Antibody variants against a putative archaeal nucleotidyltransferase

The target is a putative nucleotidyltransferase from Archaea: MNASGSKISLADERRERAVEEFVKRATQRYGNRIRSVTLFGSVARGAAGEESEIDILVVIDEEDFRLRRKLIGLSFDILLETGGDLSVKVLSDRDFQARKTHSFLRNVLAEGAKLA

The starting antibody Fv, with heavy and light chains each numbered sequentially, is: VH: EVQLVQSGAEVKKPGSSVKVSCKASGGTFDLFVISWVRQAPGQGLEWMGAIYILVNTTNYAQKFQGRVTITADESTSTAYMELSSLRSEDTAVYYCARLHVVVLAFQYWGQGTLVTVSS VL: NFMLTQPHSVSESPGKTVTISCTRSSGSIGSHPVQWYQQRPGSAPTTVIYENSKRPSGVPDRFSGSIDSSSNSASLTISGLKTEDEADYYCQSSTGEIFPAVFGGGTKLTVL

All structures and binding effects described here are computed predictions, not measurements.

Light Y50, a framework residue, rests against target I8 and hydrogen bonds to the backbone of target S9. With the starting design as the baseline, what happens when light Y50F removes its hydroxyl?

Result: Predicted binding is greatly reduced, and the tyrosine stays. The variant has no reliable modelled pose, so its contacts are unknown. Since phenylalanine keeps the ring, the hydroxyl's bond is probably the important loss.

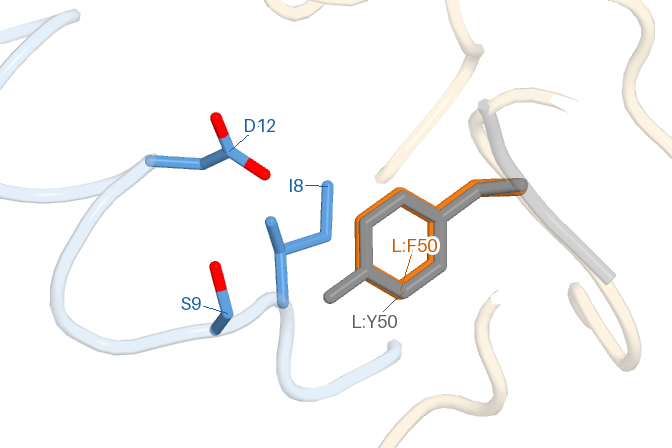
Light Y50F beside target I8, S9 and D12, with the old side chain gray, the new one orange and target residues blue. Here and below, any dashes link polar atoms that lie close in one sampled model; a bond that most other predictions lack is treated as absent in the text.

Heavy H100, in CDR-H3, lies against target I8, D12 and E16. How does heavy H100D fare?

Result: It is strongly disfavored by the calculation, which cannot place the antibody with confidence. Aspartate likely gives up the ring's packing while bringing negative charge close to acidic target residues.

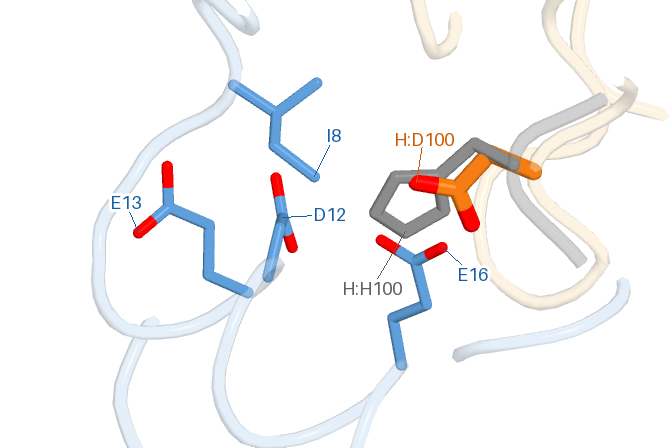
Heavy H100D with target I8, D12, E13 and E16.

In CDR-L1, light S31 touches target E111. What does the long, positive side chain of light S31R do?

Result: Predicted binding is essentially unchanged, and the baseline keeps serine. Arginine forms a salt bridge with target E111 and also touches target A110. Meanwhile, light H32 trades a backbone hydrogen bond from target G112 to A110, and light P33 loses contact with target G46. The gains and losses may simply cancel.

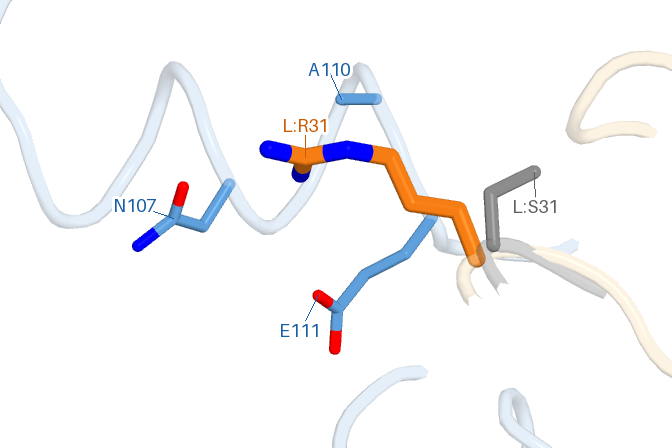
Light S31R near target N107, A110 and E111.

In CDR-H3, heavy V103 contacts target I8 and D12. Heavy Q107 packs against target S6 and I8, hydrogen bonding to the S6 backbone and to target E13. What follows from combining heavy V103I and Q107A?

Result: The variant ranks far worse and yields no dependable pose. Alanine cannot make glutamine's side-chain bonds, and isoleucine may crowd its site, but either mutation could be responsible. Neither is kept.

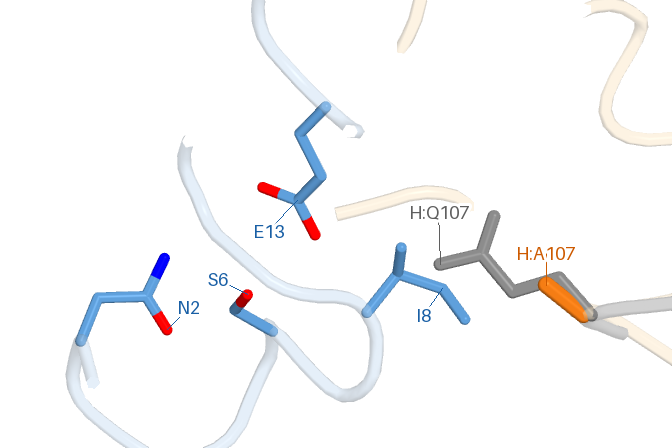
Heavy Q107A with target N2, S6, I8 and E13.

Heavy R98, at the base of CDR-H3, forms salt bridges with target E16 and E20. How does heavy R98S compare with the baseline?

Result: Predicted affinity is much lower, and the binding geometry becomes uncertain. Serine has neither the reach nor the charge of arginine, which suggests that pairing with these glutamates anchors the loop. Arginine stays.

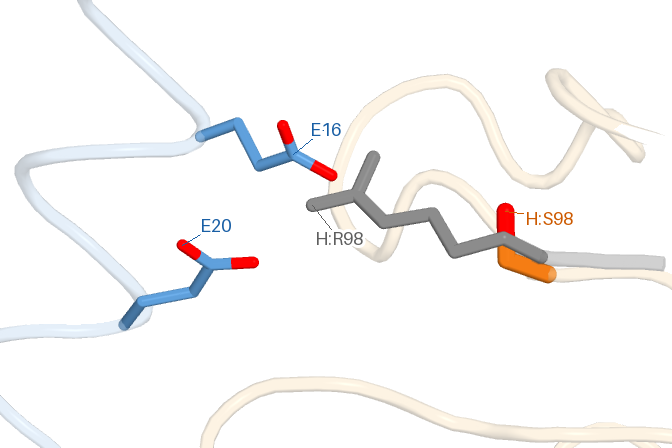
Heavy R98S beside target E16 and E20.

Light G96, in CDR-L3, makes a backbone-to-backbone hydrogen bond with target K114. What comes of giving it a side chain with light G96S?

Result: Predicted binding is greatly improved, and this variant becomes the baseline. Serine keeps the bond to target K114 and adds hydrogen bonds to the backbone of target L109 and A110, while light I98 gains packing against target K114. A small hydroxyl group seems to reach exposed backbone without crowding the loop.

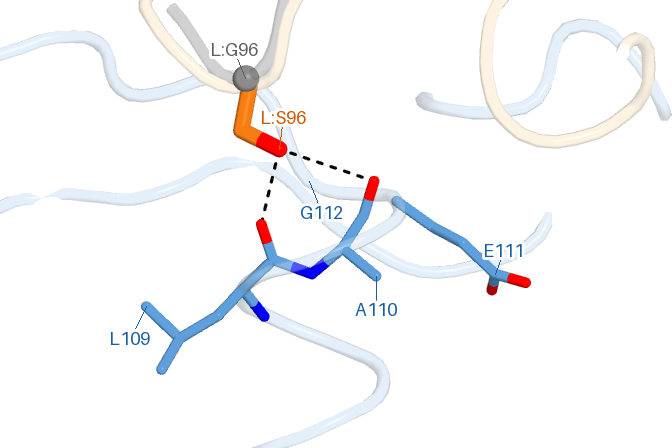
Light G96S with target L109, A110, E111 and G112.

Heavy R98 still pairs with target E16 and E20, and heavy H100 still touches target I8, D12 and E16. What is the effect of heavy R98Y together with H100I?

Result: The pair is predicted to destabilize the complex severely, with no trustworthy pose, and is dropped. Losing the arginine's charge could explain this, as with heavy R98S, although the isoleucine's share cannot be separated.

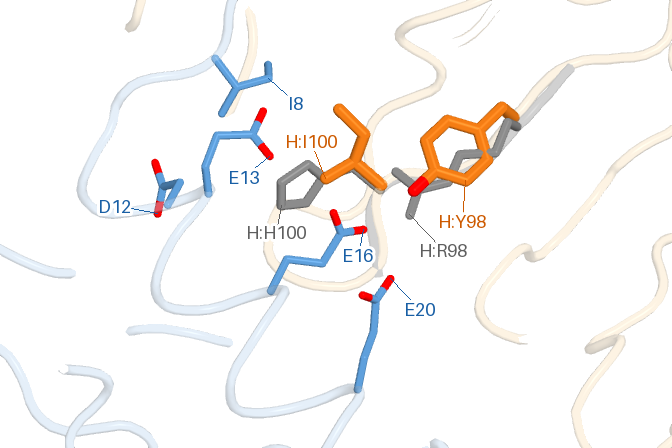
Heavy R98Y and H100I, laid onto the earlier design's pose, with target I8, D12, E13, E16 and E20.

Light H32, in CDR-L1, sits against target E111 and hydrogen bonds to the backbone of target E111 and G112. Where does light H32L rank?

Result: It ranks worse than the baseline. Leucine only grazes target A44, R45, E111, G112 and A113. Light N52 gains a bond to the target R45 backbone, but light S96 loses its bond to target A110, and heavy V103 and light P33 lose some packing. A nonpolar side chain apparently cannot replace histidine's fit against the backbone.

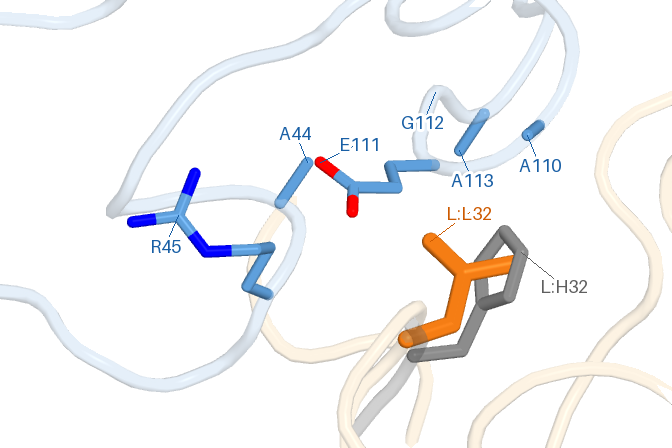
Light H32L among target A44, R45 and A110 through A113.

With histidine still bonded to the backbone of target E111 and G112 in the baseline, how does light H32R perform?

Result: Predicted affinity is lower, so histidine remains. Arginine makes the same kinds of contact with target E111 and G112, but light S96 loses its bonds to target L109 and A110. Both replacements disturb that serine, suggesting that histidine's shape matters along with its hydrogen bonding.

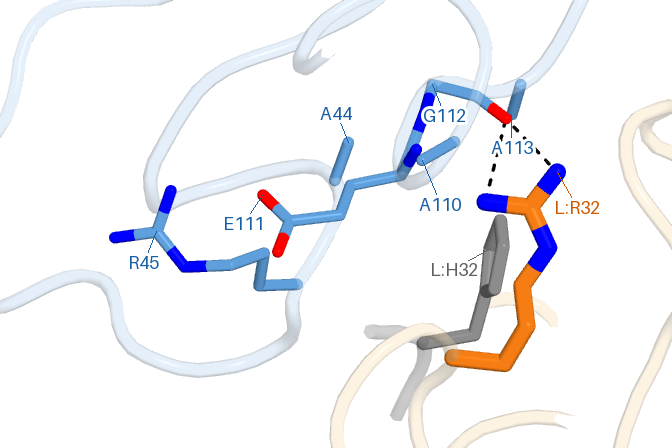
Light H32R among target A44, R45 and A110 through A113.

Heavy L31, in CDR-H1, leans on target E20 and K24, while heavy Y52, in CDR-H2, covers target V23 and L115. What do heavy L31Q and Y52I do together?

Result: The calculation strongly disfavors them, and the baseline stands. Glutamine retains leucine's contacts and adds a hydrogen bond to target E21, whereas isoleucine loses target V23 and scarcely reaches L115. Among other shifts, heavy D30 gains a salt bridge with target K24, and light P33, S96 and I98 lose contacts. Removing the aromatic ring from a hydrophobic patch is a plausible cause, though no variant isolates it.

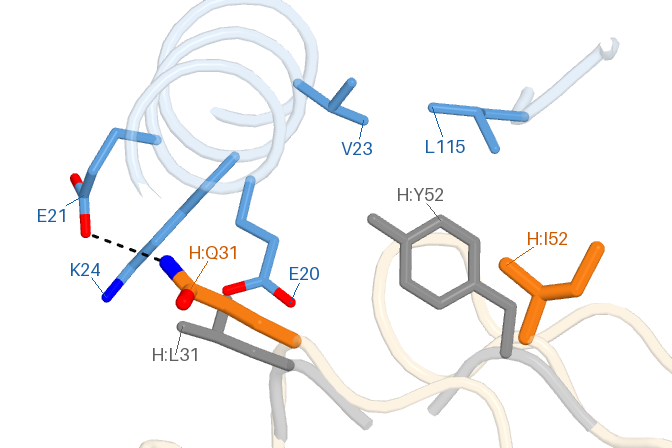
Heavy L31Q and Y52I with target E20, E21, V23, K24 and L115.

Heavy L54, in CDR-H2, contacts target V23 and K24. Heavy V101, in CDR-H3, packs against target E16 and bonds to it through its own backbone. How does the interface respond to heavy L54W and V101L?

Result: Predicted binding is reduced, and neither is adopted. Tryptophan keeps target V23 but loses K24. Leucine preserves the backbone bond while its packing moves to target V19, and heavy Y52 loses target L115. Extra bulk at one or both positions may upset the fit.

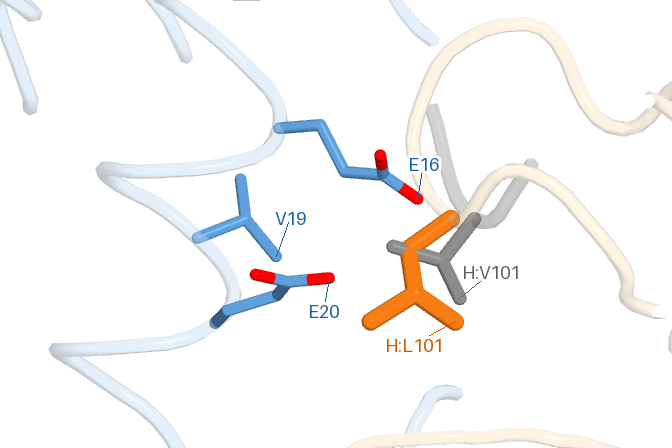
Heavy V101L beside target E16, V19 and E20.

Heavy V55, in CDR-H2, touches target T27, and light I98, in CDR-L3, lies against target K114. What happens with heavy V55L and light I98R?

Result: The variant ranks better and becomes the baseline. Each new side chain keeps the old contact and also reaches target A116, the last residue of the chain. Their added length probably helps cover this edge, but neither can be credited alone.

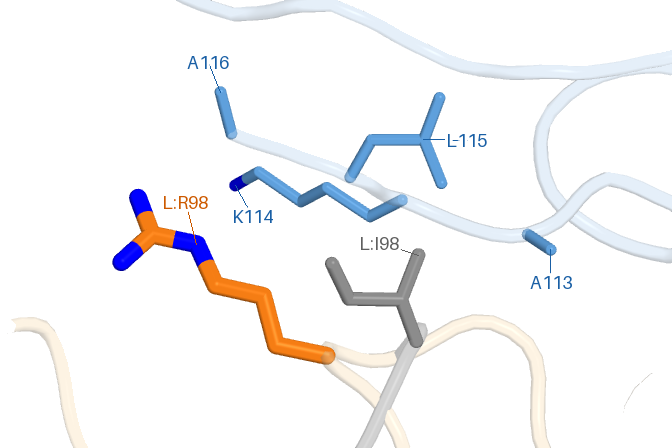
Light I98R with target A113, K114, L115 and A116.

Heavy F106, in CDR-H3, has no consistent contact with the target, and light E97, in CDR-L3, only brushes target K114. What is predicted for heavy F106G with light E97D?

Result: Predicted affinity is far lower, no pose is well supported, and both are discarded. Target contacts do not explain this. Phenylalanine may support CDR-H3 from within the antibody, but the aspartate could also contribute.

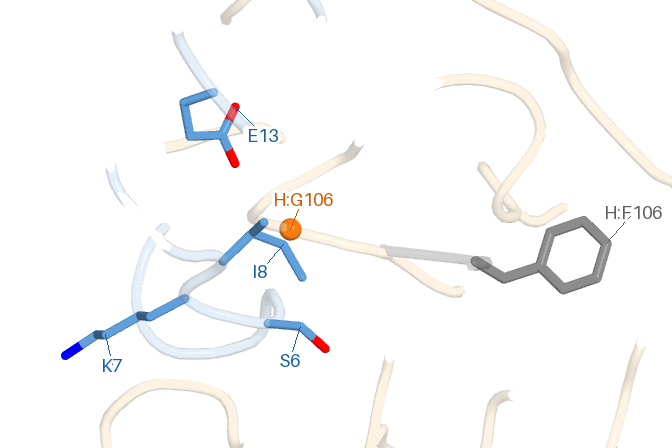
Heavy F106G, laid onto the earlier design's pose, near target S6, K7, I8 and E13.

Heavy H100 continues to lie against target I8, D12 and E16. How does a small, neutral residue do there, in heavy H100S?

Result: It is predicted to destabilize the complex, and histidine is retained. Serine hydrogen bonds to target E16 but lacks the ring's packing. Heavy V101 loses packing against target E16, and heavy Q107 loses packing against target S6 and its bond to E13, although heavy D30 gains a salt bridge with target K24. Taken with heavy H100D, this suggests that the ring fills space and positions its neighbors.

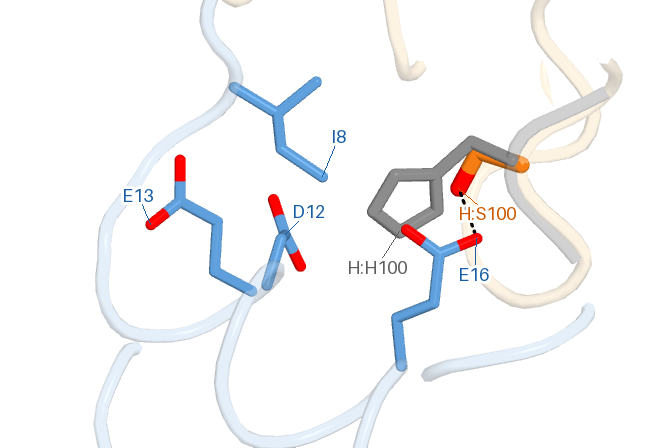
Heavy H100S with target I8, D12, E13 and E16.

The best design overall carries light G96S, heavy V55L and light I98R, and ranks far better than the start: VH: EVQLVQSGAEVKKPGSSVKVSCKASGGTFDLFVISWVRQAPGQGLEWMGAIYILLNTTNYAQKFQGRVTITADESTSTAYMELSSLRSEDTAVYYCARLHVVVLAFQYWGQGTLVTVSS VL: NFMLTQPHSVSESPGKTVTISCTRSSGSIGSHPVQWYQQRPGSAPTTVIYENSKRPSGVPDRFSGSIDSSSNSASLTISGLKTEDEADYYCQSSTSERFPAVFGGGTKLTVL

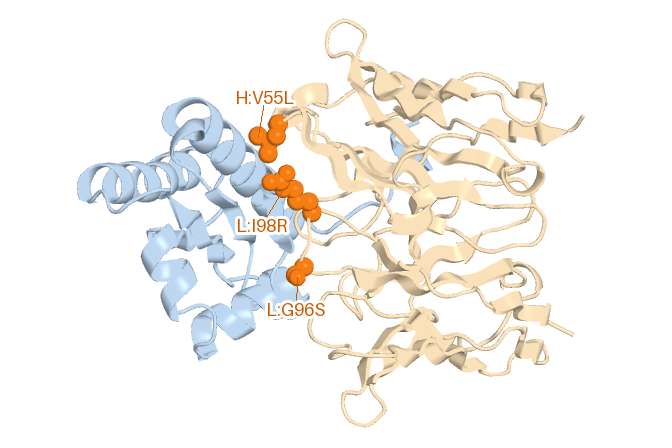
The final complex, with the target pale blue, the antibody pale orange and side chains that differ from the start as orange spheres.

Along the target's acidic helix, the predictions favor a long, positive residue at heavy 98, facing target E16 and E20, and a histidine at heavy 100. Against exposed target backbone, they favor well-fitted hydrogen-bonding side chains: light Y50 at target S9, light H32 at target E111 and G112, and light S96 at target L109.

The evidence from paired mutations is less specific. It favors an aromatic at heavy 52 over target V23 and L115, glutamine at heavy 107, phenylalanine at heavy 106, modest aliphatic residues at heavy 54 and 101, and longer side chains at heavy 55 and light 98 that reach target A116.

The predictions argue against adding negative charge or removing positive charge beside the acidic helix, stripping polar groups that bond to the target's backbone, and gaining a local contact at the expense of those around it.